Biochemist: A phenylalanine sits on one helix of this site, in a small hydrophobic patch with charged residues nearby. The target is a Microbacterium transcriptional regulator with an XRE-family HTH domain, and the binder is a nanobody, each numbered sequentially along the chain shown.

Target: MILVRHEIGEVLRDFRQQKGRTLRQVAGRASVALGYLSEVERGQKEASSEILASVAEALEVPISIIMREVSDRLSVLEGMPTFPDVVPDDLVALDAELAESELSLH

Starting nanobody: QVQLVESGGGLVQPGGSLRLSCAASGFTAGIAVMAWFRQAPGKEREGVSWLYIPSGFTTYVDSVKDRFTISRHNANNTVYLQMNMLKPEDTAIYYCAAARGRRSLGSTESYDYWGQGTQVTVSS

Modelled complex:
Amino acid sequence: MILVRHEIGEVLRDFRQQKGRTLRQVAGRASVALGYLSEVERGQKEASSEILASVAEALEVPISIIMREVSDRLSVLEGMPTFPDVVPDDLVALDAELAESELSLH
Amino acid sequence: QVQLVESGGGLVQPGGSLRLSCAASGFTAGIAVMAWFRQAPGKEREGVSWLYIPSGFTTYVDSVKDRFTISRHNANNTVYLQMNMLKPEDTAIYYCAAARGRRSLGSTESYDYWGQGTQVTVSS
Repeated sequence: MILVRHEIGEVLRDFRQQKGRTLRQVAGRASVALGYLSEVERGQKEASSEILASVAEALEVPISIIMREVSDRLSVLEGMPTFPDVVPDDLVALDAELAESELSLH
Repeated sequence: QVQLVESGGGLVQPGGSLRLSCAASGFTAGIAVMAWFRQAPGKEREGVSWLYIPSGFTTYVDSVKDRFTISRHNANNTVYLQMNMLKPEDTAIYYCAAARGRRSLGSTESYDYWGQGTQVTVSS
């Protein structure tokens, strides 16, 4: 079963760890209990909108970016493709290679 | 398959600047993050900066925040790390990395592609 709180928790933990911060540092800055933040990161509790805002501010990461990352993770779990905003150059090269292969008889 | 080639390392005095480049070739759809890691002598390789795709969001380890800037040039598939106000503790081999996954992006094990590294030395 896909649980949104698990993905939210993992995204928060990943940003915290990338910045090199401890649970204690973020919990203190967000004015939340250390154990509560630990449970939120592990997906064992759902953060209220107010708690999420406080943690996001403490991490210096916009809530919109947190939600974007949650959405992208959910898309993978749901088996949906993530389309890039820009067509990669290798996709164009692949099309040229396929056309060339059809002309070259084996 | 993606190949990453770093350049721009060297010797610089404290307070100086360097710009590292990471040229990506063979780029394929599905790369979620381009990142810079570094490894100082006797230490584990640590994350420095991350560029998220496709959003363009950037983030940094606290020790380099406001001194380092990661950026991307779409036209030539190159990622840069502008390093300002360099300190002796920034001395390390800097690696460019790319990941297709989005989990545990501070961990080296999450990255599918690595460059060979470029040495940055800040004399004390």

How do they meet?

Structural biologist: Every structure and binding effect here is predicted by computation, not measured. The nanobody's CDR2 covers that phenylalanine, F15, along with target V61 and I65. CDR3 meets the target's acidic E7, E10, D14, E69 and D72, while framework D62 and K65 form salt bridges with target R21 and E60.

Biochemist: The first trial is Y52F in CDR2, where the tyrosine rests against target F15 and E69 and hydrogen-bonds to Q18. What is the expected effect?

Structural biologist: It is expected to diminish binding, so Y52 stays. No reliable pose emerges, but phenylalanine lacks only the hydroxyl, which suggests that the bond to target Q18 matters.

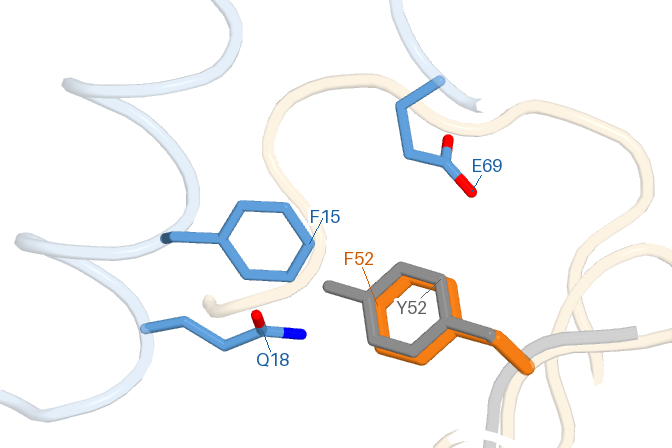
Y52F beside target F15, Q18 and E69, with the old side chain gray, the new one orange and target residues blue. In every panel, a dashed line is a polar contact in that particular model; the text follows the consensus of the predictions, so the two can differ.

Biochemist: R102 in CDR3 forms salt bridges with target E69 and D72 and a backbone hydrogen bond to R73. Does R102T lose affinity?

Structural biologist: No, it gains predicted affinity and is carried forward. Threonine lies against target E69 and hydrogen-bonds to it. The pose shifts, bringing binder T59 to target K19 and binder R103 to target R73, though some CDR2 packing is lost. A short polar side chain may fit this helix more closely.

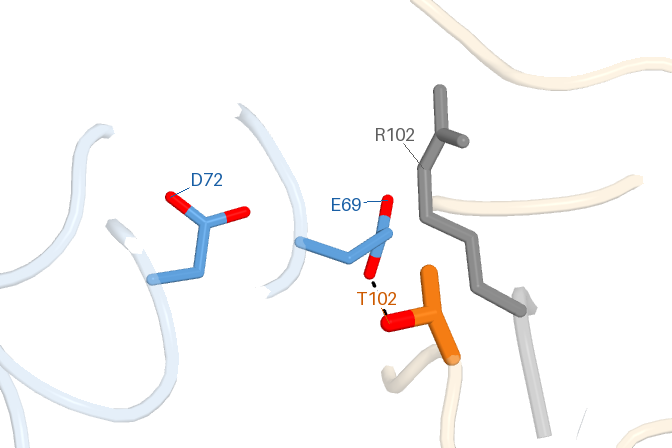
R102T with target E69 and D72.

Biochemist: S107 in CDR3 has no stable contact with the target. Does S107R make a weaker binder?

Structural biologist: No, a stronger one in the prediction, and it joins the best design so far. The pose moves, but arginine finds no lasting partner either, so the contacts leave the gain unexplained.

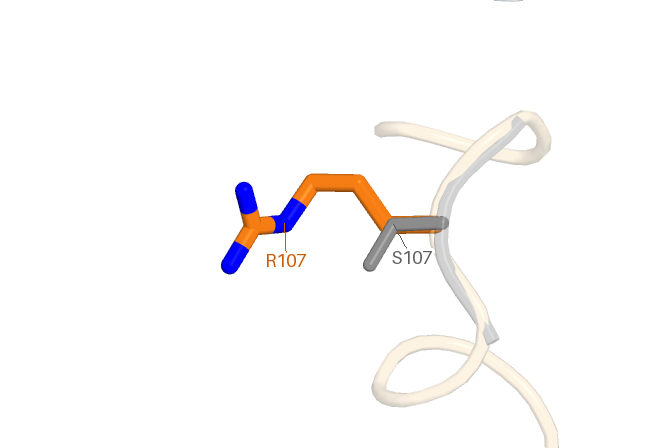
S107R, with no target residue near enough to draw.

Biochemist: Binder Y52 now touches target F15 and Q18, and binder F57 lies on target V61, P62 and I65. Would ordering Y52N+F57Y give me a better binder?

Structural biologist: No, a far worse one is predicted, with no dependable pose. Losing the ring at 52 could uncover target F15, but this trial cannot separate the edits.

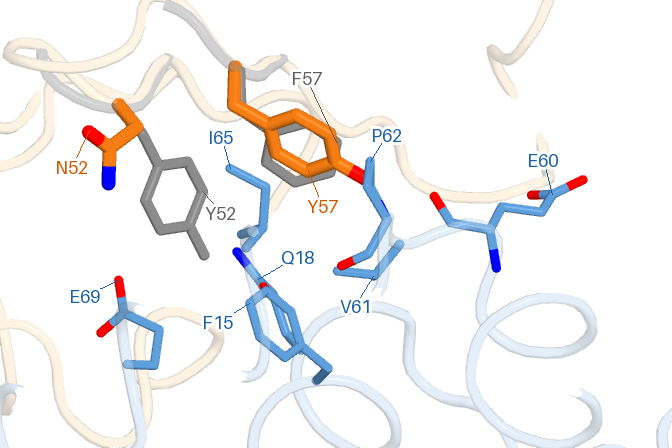
Y52N+F57Y laid onto the earlier pose, near target F15, Q18, V61, P62 and I65.

Biochemist: Is F57Y alone, on that same patch, likely to strengthen binding?

Structural biologist: No, it is predicted to weaken it greatly in this design. In a shifted pose, tyrosine touches target F15, P62 and I65 but leaves V61, and binder T102 loses its packing against target E69. The cost may lie in that wider rearrangement.

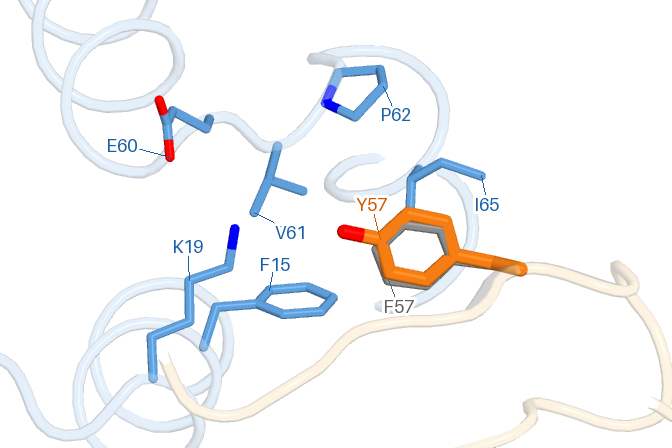
F57Y with the old binder laid onto the new pose, near target F15, V61, P62 and I65.

Biochemist: G106 in CDR3 only grazes target Q18. True or false: G106A would favor binding over the best design so far.

Structural biologist: True, as modelled, and it is kept. Alanine nestles against target Q17 and Q18, while binder Y52, S55 and F57 gain packing with target E69, R68 and F15, respectively. The methyl probably fills a small gap and may steady the loop.

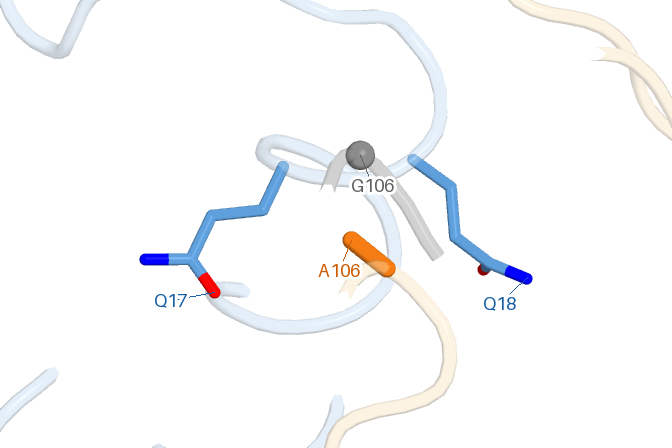
G106A with target Q17 and Q18.

Biochemist: G30 in CDR1 brushes target P84. What should I expect from G30D?

Structural biologist: Sharply diminished binding is expected, and the complex has no trustworthy pose. Aspartate may be unwelcome near the target's acidic tail, or the loop may need glycine's flexibility.

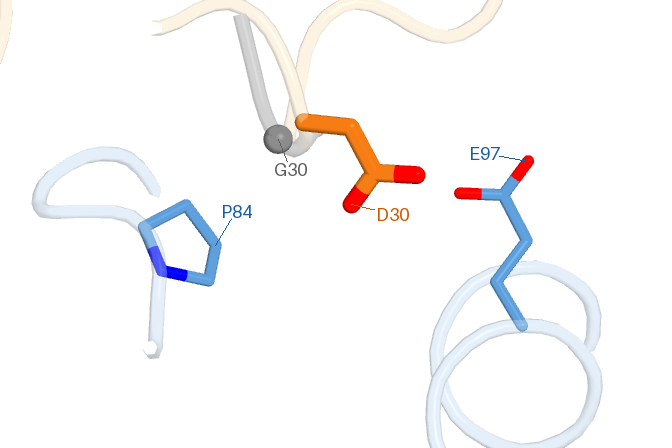
G30D laid onto the earlier pose, with target P84 and E97.

Biochemist: Its neighbor A29 lightly touches target P84, L94 and E97. Does A29S lose affinity?

Structural biologist: No, predicted affinity is about the same, and alanine stays. The pose shifts and serine just reaches target D90, so neither side chain seems to contribute much.

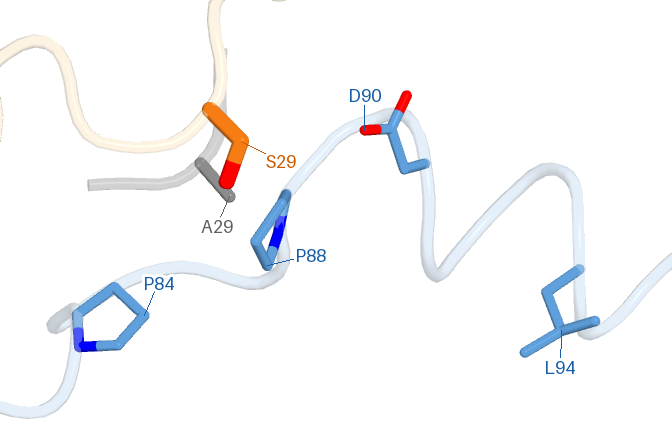
A29S with target P84, P88, D90 and L94.

Biochemist: With A106 in place, binder F57 covers target F15, V61, P62 and I65. Does F57Y make this version weaker?

Structural biologist: No, computed binding is essentially unchanged, and the edit is not adopted. Tyrosine again gives up target V61, and binder T59 loses its bond to target K19. This time binder T102 keeps its packing, which may explain why the same edit is tolerated.

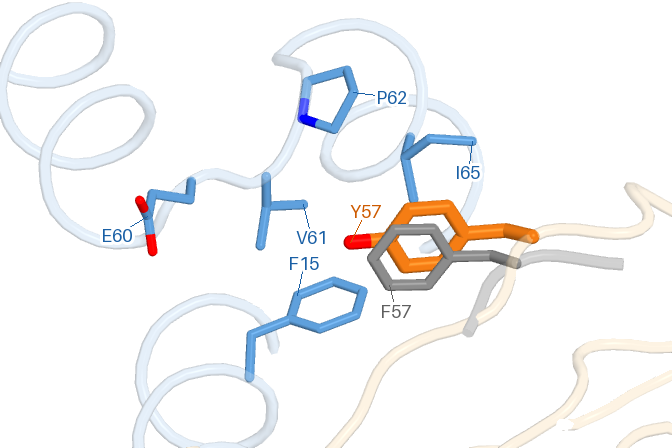
F57Y with target F15, V61, P62 and I65.

Biochemist: Binder A29 skims the target's tail, and S104 in CDR3 makes a backbone hydrogen bond to target D14. Would ordering A29S+S104G give me a better binder?

Structural biologist: No, the prediction is a much worse one, without a settled pose. Since A29S alone looks neutral, the cause may be glycine loosening CDR3 or the combination itself.

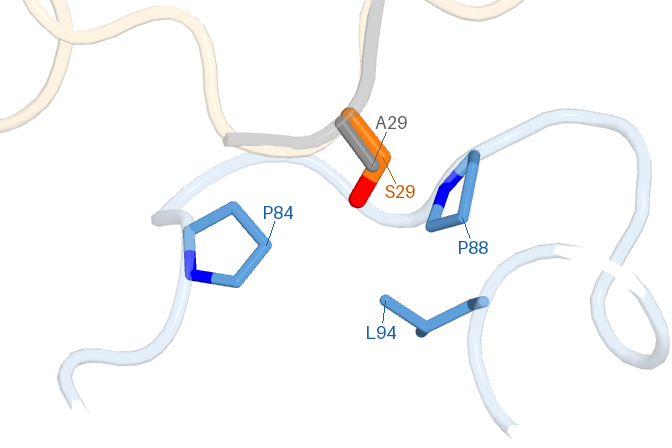
A29S from the paired variant, laid onto the earlier pose near target P84, P88 and L94.

Biochemist: Binder F57 spans the hydrophobic patch, while R100 in CDR3 has no regular target partner. Is F57L+R100A likely to strengthen binding?

Structural biologist: No, it is predicted to weaken it. Leucine keeps target F15 and I65 but misses V61 and P62, and binder S55 and T102 lose packing as the pose moves. Leucine may be too small for the patch, though R100A could share the blame.

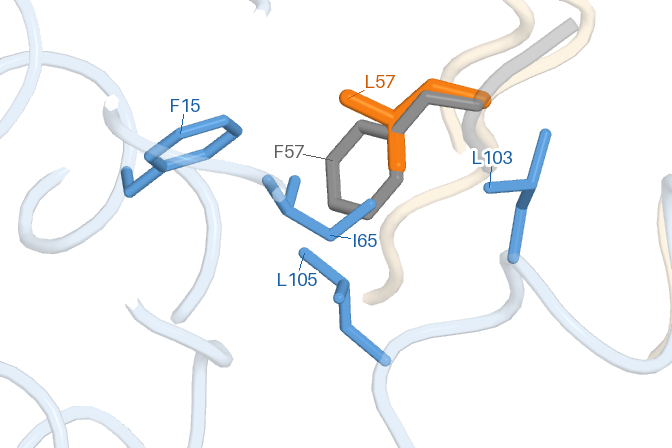
F57L with the old binder laid onto the new pose, near target F15 and I65.

Biochemist: P54 in CDR2 makes only glancing contact with target R68. True or false: P54K would favor binding.

Structural biologist: False; predicted binding is about the same, so proline remains. Lysine lies against target D85 and forms a salt bridge with it. Such a pair on a loop may barely repay the cost of shedding water and losing mobility.

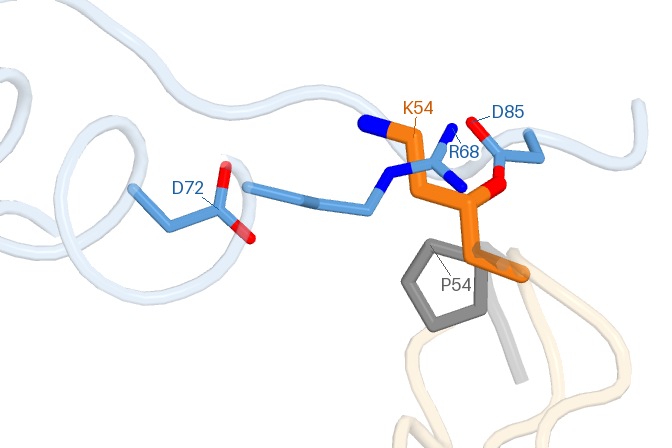
P54K with target R68, D72 and D85.

Biochemist: G101 in CDR3 has no persistent target contact. What is the expected effect of G101E?

Structural biologist: It is expected to diminish binding greatly. There is no reliable pose to explain why, but the loop may need a backbone shape that glycine adopts easily, or the acidic target may repel glutamate.

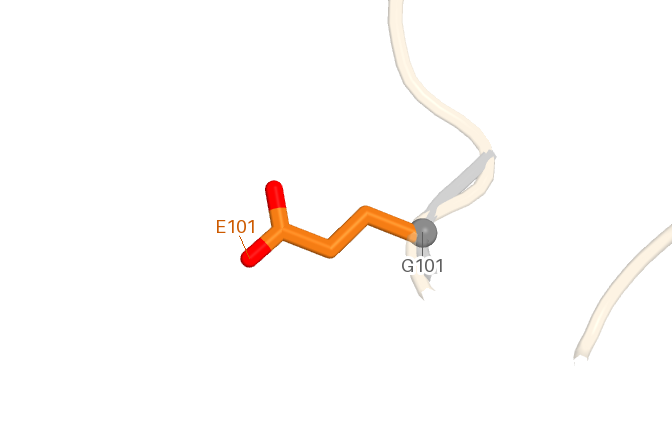
G101E laid onto the earlier pose, with no target residue near enough to draw.

Biochemist: Back to binder S104 and its backbone bond to target D14. Does S104G alone lose affinity?

Structural biologist: No, modelled affinity is preserved, though the edit is not kept. The bond survives a shift in pose, presumably because it needs no serine side chain. The large predicted loss with A29S+S104G therefore seems to require both edits, for reasons the contacts do not reveal.

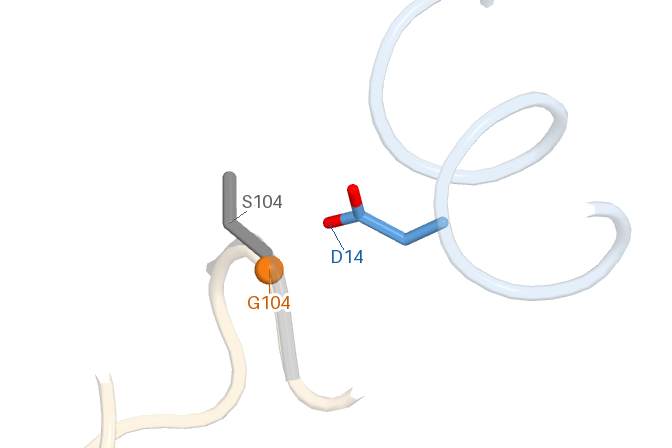
S104G with target D14.

Biochemist: I53 in CDR2 has no stable target contact, and binder A106 sits against target Q17 and Q18. Does I53N+A106L make a weaker binder?

Structural biologist: Yes, far weaker by prediction, with no credible pose. Leucine may overfill the space that alanine fits, or asparagine may unsettle CDR2; neither edit is isolated.

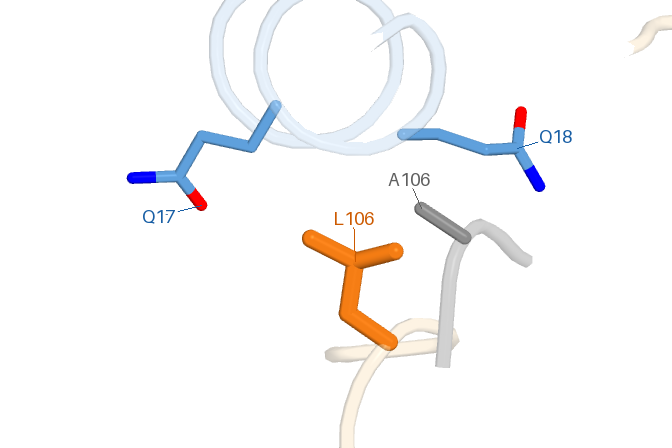
A106L with target Q17 and Q18.

Biochemist: Binder R100 still lacks a steady partner, and S104 still bonds to target D14. Would ordering R100S+S104T improve on what I have?

Structural biologist: No, expect a worse binder. Serine at 100 finds no partner either, and in the shifted pose threonine only grazes target D14 and R73, without the backbone bond. Its branched side chain may distort the loop, although losing R100 may also count.

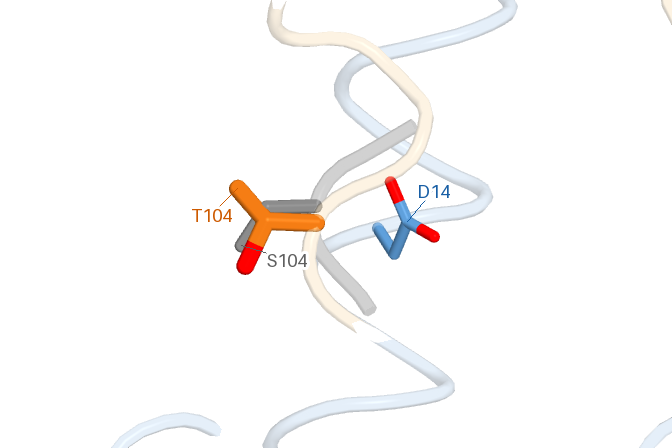
S104T with the old binder laid onto the new pose, beside target D14.

Biochemist: Binder P54 brushes target R68, and binder F57 covers target F15, V61, P62 and I65. Is P54Q+F57Y likely to strengthen binding?

Structural biologist: Yes, that is the prediction, and both edits are carried forward. Glutamine lightly touches target R68, T82, F83, D85 and V86, while tyrosine holds F15, P62 and I65. F57Y alone looks neutral in this background, which points to glutamine, perhaps through its reach along the target's loop. Whether it needs the tyrosine is untested.

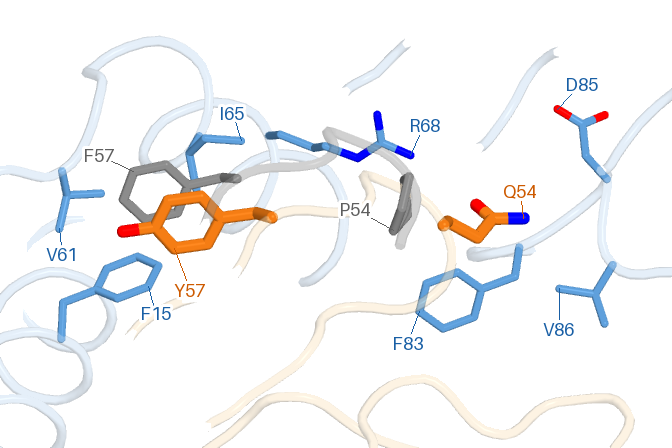
P54Q+F57Y with target F15, I65, R68, F83, D85 and V86.

Biochemist: Binder A29 now has no consistent target contact. True or false: A29S would favor binding over the best design so far.

Structural biologist: False; computed binding is essentially unaffected, and alanine stays. Serine makes no steady contact either, as fits a position at the margin of the interface.

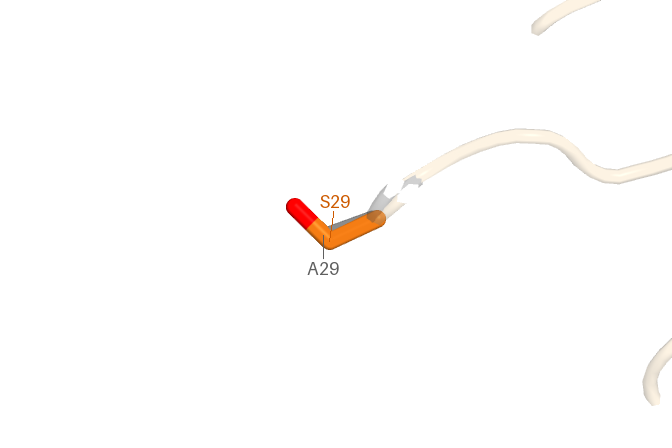
A29S with the old binder laid onto the new pose and no target residue near enough to draw.

Biochemist: Binder Q54 skims target R68 and the loop around D85, while binder A106 rests on target Q17 and Q18. What is the expected effect of Q54Y+A106N?

Structural biologist: It is expected to diminish binding. Tyrosine settles against target P84, and asparagine keeps Q17 but loses Q18. Giving up either alanine's snug fit or glutamine's spread of light contacts could be responsible.

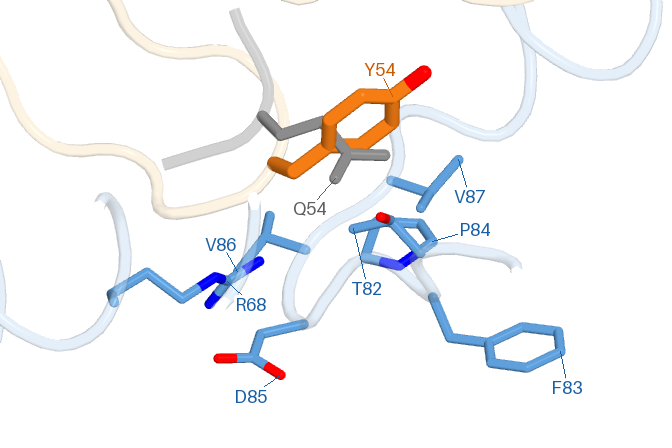
Q54Y with target R68 and residues T82 to V87.

Biochemist: Which design comes out best overall?

Structural biologist: The one carrying P54Q+F57Y+R102T+G106A+S107R. It is predicted to bind far better than the start, and its interface is modelled with confidence.

Final nanobody: QVQLVESGGGLVQPGGSLRLSCAASGFTAGIAVMAWFRQAPGKEREGVSWLYIQSGYTTYVDSVKDRFTISRHNANNTVYLQMNMLKPEDTAIYYCAAARGTRSLARTESYDYWGQGTQVTVSS

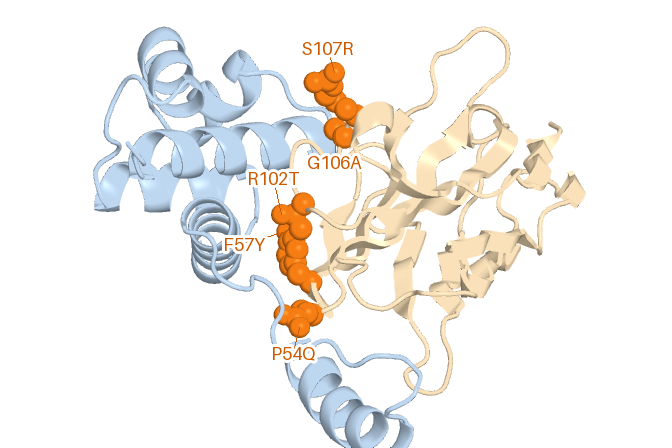
The whole final complex, with the target pale blue, the binder pale orange and side chains that differ from the start as orange spheres.

Biochemist: So what does this target want from a binder?

Structural biologist: The predictions favor aromatic CDR2 residues around target F15 and Q18: W50, Y52 with its hydroxyl, and a ring at 57, where tyrosine's value depends on the rest of the design. Glutamine at binder 54 is favored alongside Y57, whereas a salt bridge from lysine there adds no evident benefit.

In CDR3, they favor a short polar threonine at 102 against target E69 and a small alanine at 106 against target Q17 and Q18. Arginine at binder 107 helps without a clear contact. Binder R103 pairs with target E7 and E10, binder S104 makes a backbone bond to target D14, and framework D62 and K65 keep their salt bridges, though no trial tests those charged residues.

The predictions argue against acidic replacements for binder G30 and G101. Less certainly, because these edits come in pairs, they disfavor leucine at 57, threonine at 104, larger residues at 106 and the loss of R100. They also warn against assuming that edits which look harmless apart will be harmless together.